# A nanobody against a *Microvirga aerophila* anti-sigma factor

The binder covers a patch of the *Microvirga aerophila* anti-sigma factor where a strand, the loop leading into it and a neighboring helix meet. The surface mixes exposed backbone, arginines and hydrophobic side chains. All structures and binding outcomes here are predictions, with no affinity measurement behind them.

Target sequence: MLGFLLGWSVRNFDIPPLGASAQVRALKHDATSAHRLLAAGGLASAFLTAEEAQLQRWVQRRVGGSFKIPDLSEFGMRFMGGQILPYKQDNAVALLLYRDDKGGRVTVYLRAGEHGQTRLHSARLDDTLVFYWLDSRCGYVVAAAPDLERLSNIAKAVYDYFERPSDDGARL

Starting nanobody: QVQLQESGGGLVQAGGSLRLSCAASGSVFSIGVTTWYRQAPGKQREWVATMLSDGSTSYASSVEGRFTLSRDNAKNTVYLQMNSLKPEDTAVYYCNLFLDWDSYWGQGTQVTVSS

Predicted starting complex, target first:
Amino acid sequence: MLGFLLGWSVRNFDIPPLGASAQVRALKHDATSAHRLLAAGGLASAFLTAEEAQLQRWVQRRVGGSFKIPDLSEFGMRFMGGQILPYKQDNAVALLLYRDDKGGRVTVYLRAGEHGQTRLHSARLDDTLVFYWLDSRCGYVVAAAPDLERLSNIAKAVYDYFERPSDDGARL
Amino acid sequence: QVQLQESGGGLVQAGGSLRLSCAASGSVFSIGVTTWYRQAPGKQREWVATMLSDGSTSYASSVEGRFTLSRDNAKNTVYLQMNSLKPEDTAVYYCNLFLDWDSYWGQGTQVTVSS
Repeated sequence: MLGFLLGWSVRNFDIPPLGASAQVRALKHDATSAHRLLAAGGLASAFLTAEEAQLQRWVQRRVGGSFKIPDLSEFGMRFMGGQILPYKQDNAVALLLYRDDKGGRVTVYLRAGEHGQTRLHSARLDDTLVFYWLDSRCGYVVAAAPDLERLSNIAKAVYDYFERPSDDGARL
Repeated sequence: QVQLQESGGGLVQAGGSLRLSCAASGSVFSIGVTTWYRQAPGKQREWVATMLSDGSTSYASSVEGRFTLSRDNAKNTVYLQMNSLKPEDTAVYYCNLFLDWDSYWGQGTQVTVSS
């Protein structure tokens, strides 16, 4: 696990600055690799905290005051845990894993410290479908098995959680 | 505010080909999800094919190998090339664009395949 994550961070530092499209391409590829590792099982549970409040406070300190763990229970998705990983020298990635009663998995990948504003994008890498975007704080990827209607609804909920204007910084 | 216009439908004999076009009022197909649906009278709307914003495509099993999606971003148009047409392909074909969490629909274009 750590070797994969360290290689992932080193790979991102070794890439010359190429502009927004190269950053977006790296975002979707890195998030897809994380999803496939977590979806395959193995040692994934060893890296997930399951302590939602601690994860939320940790991320809020690094990406800003409005971050909260998205509640996806309306889609039958239960939060299974997450992990904070270093990304480049001053930044972090948050990985969040959700699962439904049938073993379907959704990952939410947040990468702080790269700024931009993109519209919604979608891609398919092998058997993984992703929706992804950047805002002024983070890059976001929502990934799962290819079910366009289901994933678009889940991704919309994640998007609304992070992009909807907040009246107190803690509410969606 | 995105407007979609389908064209290219018509009457064709079985085994023939048609190319449907979905033209947009703006440069949207590289960032949206484009889906073709079809609906025969008295039947539910059926998924046919989808193109994601990165250009990757998928097809319903009933049309795979016969239909091909493509796009021309300079012309703001997505194409559905339909080959080896069968009478069961007879339907109104609709273009849908999913863009920034909203769906936009064209008016549909009639495809009729005679035996």

Numbering is sequential along each chain, not by an antibody scheme. The nanobody's CDR2 lies along target residues Ser122 to Arg124, while CDR1 and CDR3 reach the loop at Arg119 and the helix spanning Leu148 to Tyr159. Replacements are always in the binder, and each variant is built on the running best.

## CDR1 and the target strand

The first variant changes threonine 34 to valine, at a CDR1 position with no steady target contact. Per the model, binding moves upward from the starting design, and this becomes the running best. Val34 makes no steady contact either, but binder Phe98 now packs against target Phe131. Exchanging a hydroxyl for a methyl may improve the nanobody's own packing and so reposition Phe98.

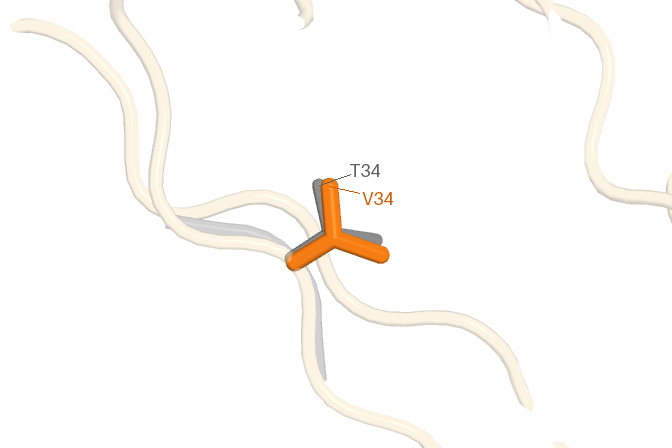
Threonine 34 to valine, with no target residue near enough to draw; close-ups show old side chains in gray, new ones in orange and target residues in blue. In every panel, a dashed line is a polar contact in that particular model; the text follows the consensus of the predictions, so the two can differ.

Next is aspartate 54 to valine. Asp54 shares a backbone hydrogen bond with target Ser122 and rests against Ala123. Computationally, this binder compares very unfavorably with the running best and is dropped. The model cannot place it reliably. Valine keeps the same backbone groups, but its branched, nonpolar side chain may suit this CDR2 turn poorly.

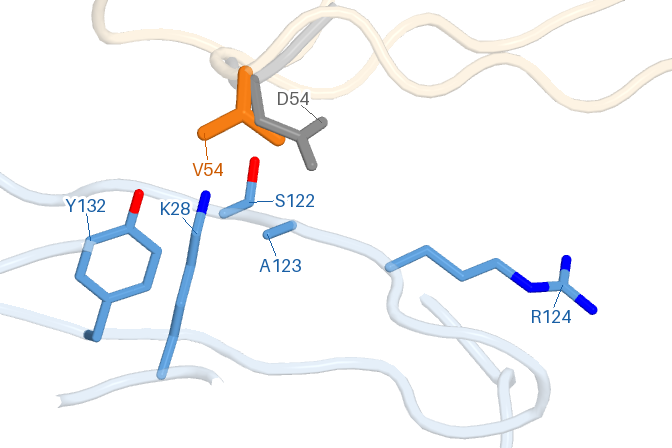
Aspartate 54 to valine, laid onto the earlier pose, near target Lys28, Ser122, Ala123 and Arg124.

Serine 30 to aspartate alters a CDR1 residue that only grazes target His121. The replacement is a predicted gain for binding and is kept. Asp30 grazes the same histidine, so contacts do not explain the gain, though a negative charge may suit this arginine-bearing surface.

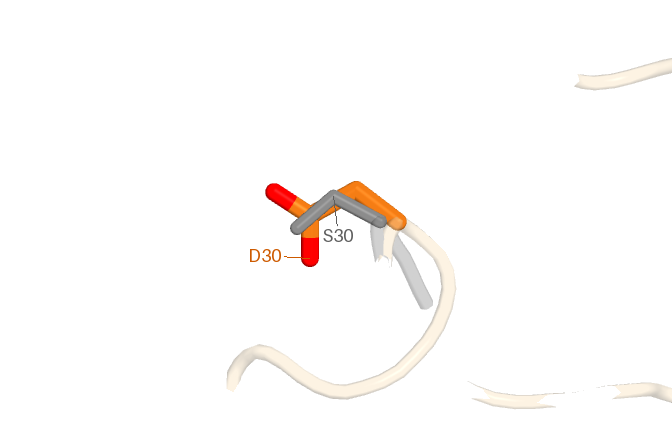
Serine 30 to aspartate, with no target residue close enough to show.

One variant combines leucine 52 to isoleucine, aspartate 54 to tyrosine and phenylalanine 98 to tryptophan. Leu52 touches target Ser122, Ala123, Arg124 and Leu129; Asp54 holds the strand; and Phe98 meets target Leu120, Phe131 and Ser152. Modelled binding moves sharply downward, and the running best stands. No dependable pose emerges. Losing Asp54 is a plausible cause, given the valine result, but the replacements cannot be separated.

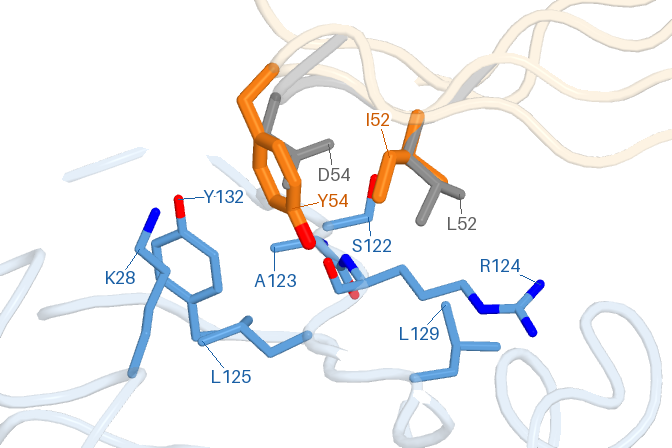
Leucine 52 to isoleucine and aspartate 54 to tyrosine, laid onto the earlier pose, near target Lys28, Ser122 to Leu125, and Leu129.

Leucine 52 to threonine puts a smaller, polar side chain where leucine spans target Ser122 to Arg124 and Leu129. Computationally, the variant binds comparably to the running best and is not adopted. Thr52 retains only Ser122 and Ala123. However, binder Asp54 gains a salt bridge to target Lys28, and binder Ser56 packs on Arg124 and hydrogen-bonds to its backbone. These contacts may offset the lost leucine packing.

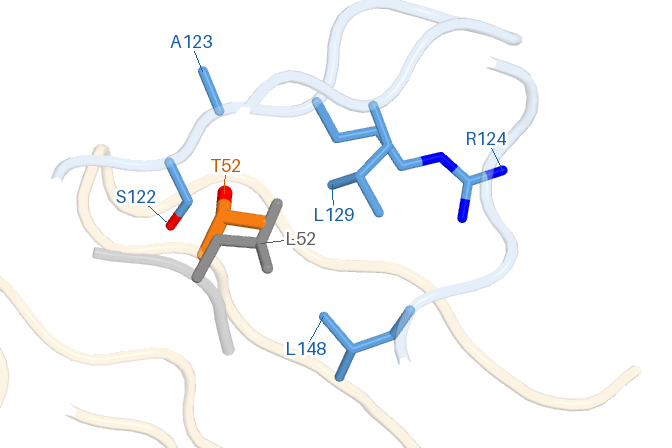
Leucine 52 to threonine beside target Ser122, Ala123, Arg124 and Leu129.

Leucine 52 to threonine returns alongside glycine 32 to alanine and leucine 99 to isoleucine. Leu52 still lies along the strand, Gly32 has no steady contact, and Leu99 brushes target Arg119. The combination is a predicted gain, and all of it carries forward. The contacts around Thr52 rearrange as before, while Ala32 and Ile99 add none. Because threonine alone is neutral, the benefit may come from the other replacements steadying their loops, but neither is tested separately.

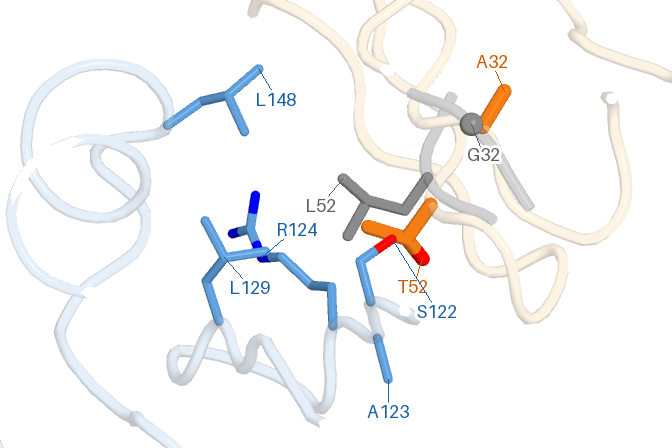
Leucine 52 to threonine and glycine 32 to alanine, with target Ser122, Ala123, Arg124 and Leu129.

## Around the target's arginines

Serine 58 to valine replaces a CDR2 residue that hydrogen-bonds to target Arg124. Per the model, binding falls steeply relative to the running best, so serine stays. Val58 packs against the arginine but has no hydroxyl to offer, suggesting that the polar interaction matters more than simple contact.

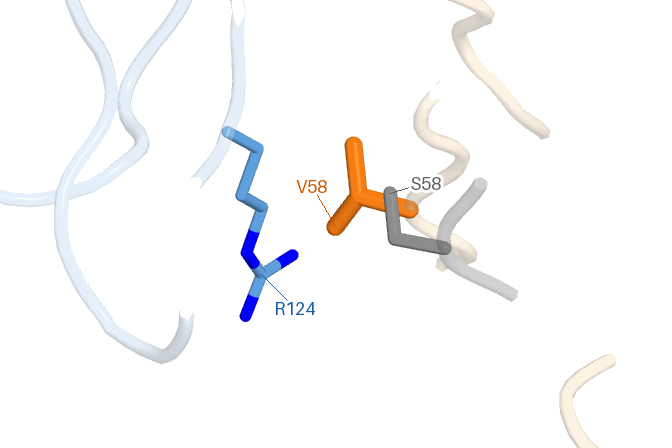
Serine 58 to valine next to target Arg124.

Serine 58 to isoleucine comes with isoleucine 99 to proline and aspartate 100 to proline. Ser58 bonds to target Arg124, and Ile99 skims Arg119. Asp100 packs and forms a salt bridge with Arg119, and hydrogen-bonds to the target's Leu120 backbone. Computed binding is far less favorable than for the running best, and the variant is discarded. Its placement is uncertain. Polar partners for both arginines are gone, and consecutive prolines could distort CDR3; any of these may contribute.

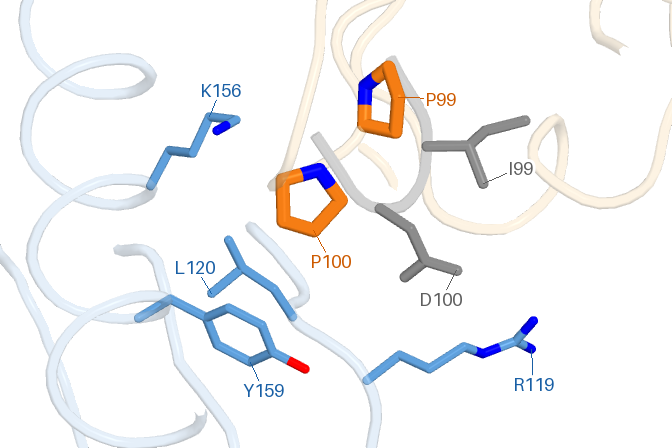
Isoleucine 99 to proline and aspartate 100 to proline near target Arg119, Leu120, Lys156 and Tyr159.

## CDR2 along the strand

Serine 53 to histidine changes a residue that hydrogen-bonds to target Ser122 through both backbone and side chain. The replacement is a large predicted loss and is not kept. No convincing pose results. An imidazole ring is probably too bulky for a position where a short hydroxyl draws the chains together.

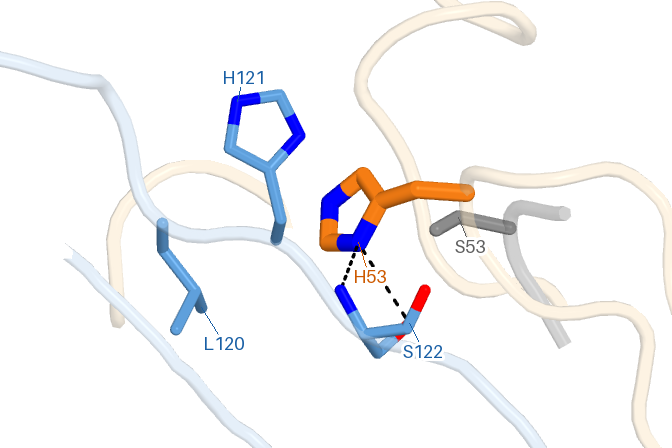
Serine 53 to histidine beside target Leu120, His121 and Ser122.

Serine 56 to tyrosine enlarges the residue that packs on target Arg124 and bonds to its backbone. In the model, binding moves far below the running best, which is retained. Tyr56 still packs against and hydrogen-bonds to the arginine, but the bond to its backbone disappears. The distant tyrosine hydroxyl apparently cannot substitute for serine's close approach.

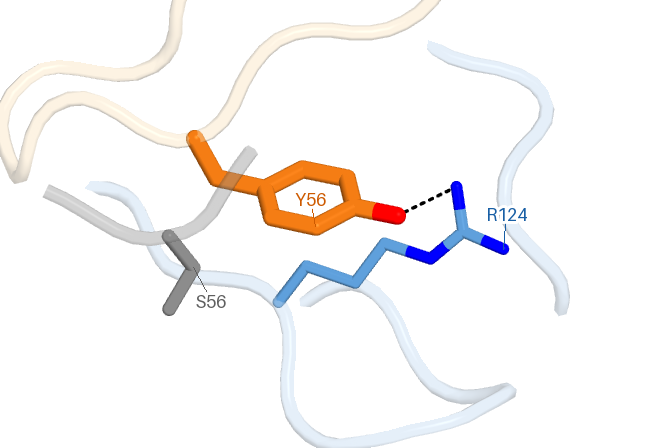
Serine 56 to tyrosine beside target Arg124.

Threonine 52 to histidine introduces a ring where threonine rests on target Ser122 and Ala123. Computationally, the variant binds less favorably than the running best and is set aside. His52 keeps that packing and adds a hydrogen bond to Ser122. Binder Ser53 gains a bond to target His121 but loses part of its bonding to Ser122, and binder Asp54 loses its backbone bond there. Since leucine fits, the ring's shape or competing polarity seems a likelier problem than size alone.

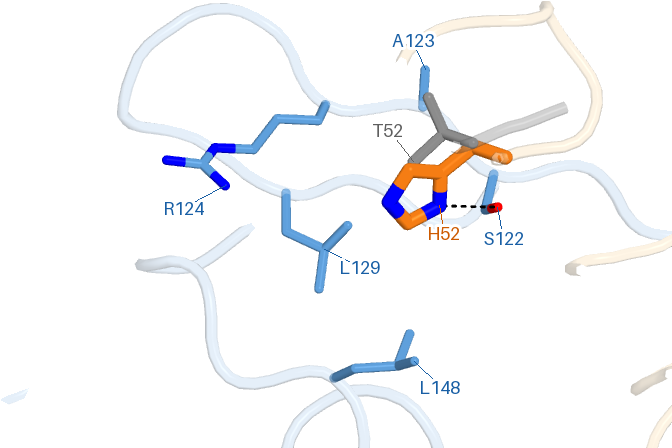
Threonine 52 to histidine with target Ser122, Ala123, Arg124 and Leu129.

## The helix face and its neighboring contacts

Tryptophan 101 to aspartate replaces the CDR3 ring lying against target Leu120, Ala155, Lys156 and Tyr159. This is a large loss for predicted binding, and tryptophan remains. The model finds no reliable pose. Even with a lysine nearby, a small charged group seems unable to replace broad nonpolar packing.

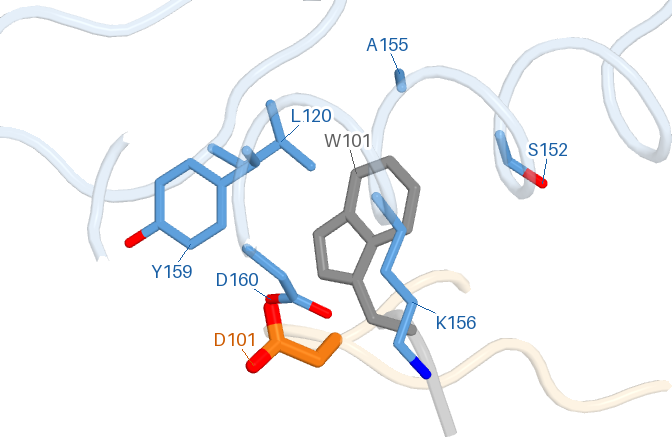
Tryptophan 101 to aspartate near target Leu120, Ala155, Lys156 and Tyr159.

Another variant joins serine 58 to glycine, isoleucine 99 to phenylalanine and aspartate 100 to leucine. Ser58 bonds to target Arg124, Ile99 lightly touches Arg119, and Asp100 engages Arg119 and the Leu120 backbone. Per the model, binding drops far below the running best, and none is kept. The pose is unresolved. Both arginines again lose polar partners, this time without prolines, though no single replacement can be blamed.

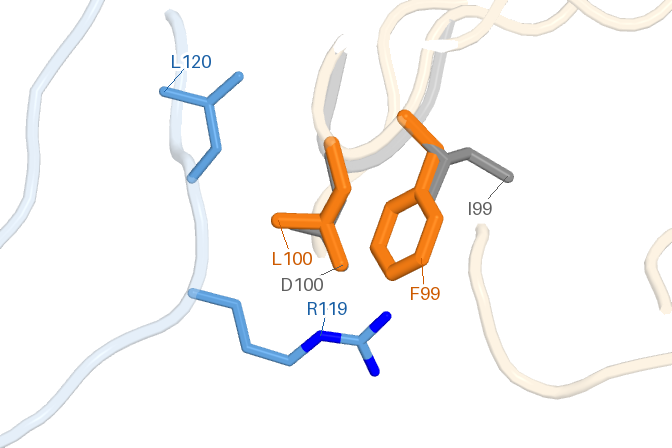
Isoleucine 99 to phenylalanine and aspartate 100 to leucine, laid onto the earlier pose, by target Arg119 and Leu120.

Threonine 52 to leucine restores the original residue where threonine touches target Ser122 and Ala123. Computed binding is comparable to the running best, so threonine stays. The pose shifts as Leu52 regains Arg124 and Leu129. Binder Asp54 trades its Lys28 salt bridge for a bond to the Arg124 backbone, and Ser56 loses its Arg124 contacts. The two arrangements appear about equally good.

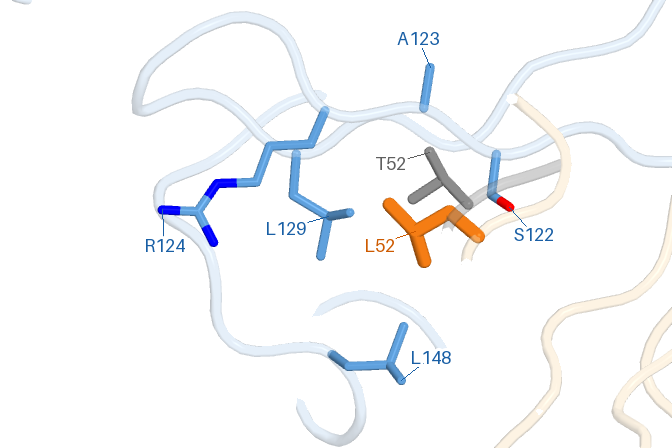
Threonine 52 to leucine beside target Ser122, Ala123, Arg124 and Leu129.

Isoleucine 31 to leucine accompanies valine 33 to asparagine and tryptophan 101 to asparagine. Ile31 packs on target Arg119, Val33 on Phe131 and Leu148, and Trp101 on Leu120 and the helix. The combination is a large predicted loss and is dropped. No trustworthy pose remains. Losing tryptophan could suffice, as the aspartate variant suggests, so the CDR1 replacements cannot be judged individually.

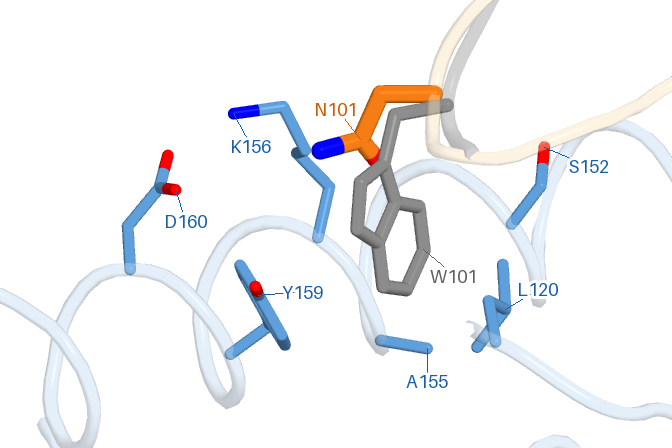
Tryptophan 101 to asparagine, laid onto the earlier pose, near target Leu120, Ala155, Lys156 and Tyr159.

## The whole interface

The best design carries Asp30, Ala32, Val34, Thr52 and Ile99. It is predicted to bind far better than the starting nanobody, with moderate confidence in the modelled interface.

Final sequence: QVQLQESGGGLVQAGGSLRLSCAASGSVFDIAVVTWYRQAPGKQREWVATMTSDGSTSYASSVEGRFTLSRDNAKNTVYLQMNSLKPEDTAVYYCNLFIDWDSYWGQGTQVTVSS

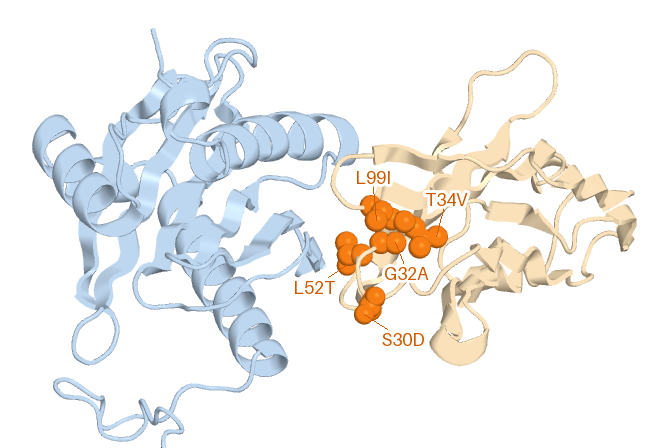
The final complex, with the target pale blue, the binder pale orange and side chains that differ from the start as orange spheres.

The predictions favor small polar CDR2 side chains along the target strand: Ser53 and Asp54 at target Ser122, and Ser56 and Ser58 at target Arg124. Binder position 52 accepts threonine or leucine but fares worse with histidine. On the helix side, they favor the large aromatic Trp101. Binder Val33 and Phe98 supply further hydrophobic packing, and Ile31 and the acidic Asp100 meet target Arg119, although these positions are never varied alone.

The predicted gains come with modest changes at the margins of the interface, mostly in CDR1. The model argues against bulky rings at binder positions 53 and 56, nonpolar side chains at 54 and 58, and small polar ones at 101.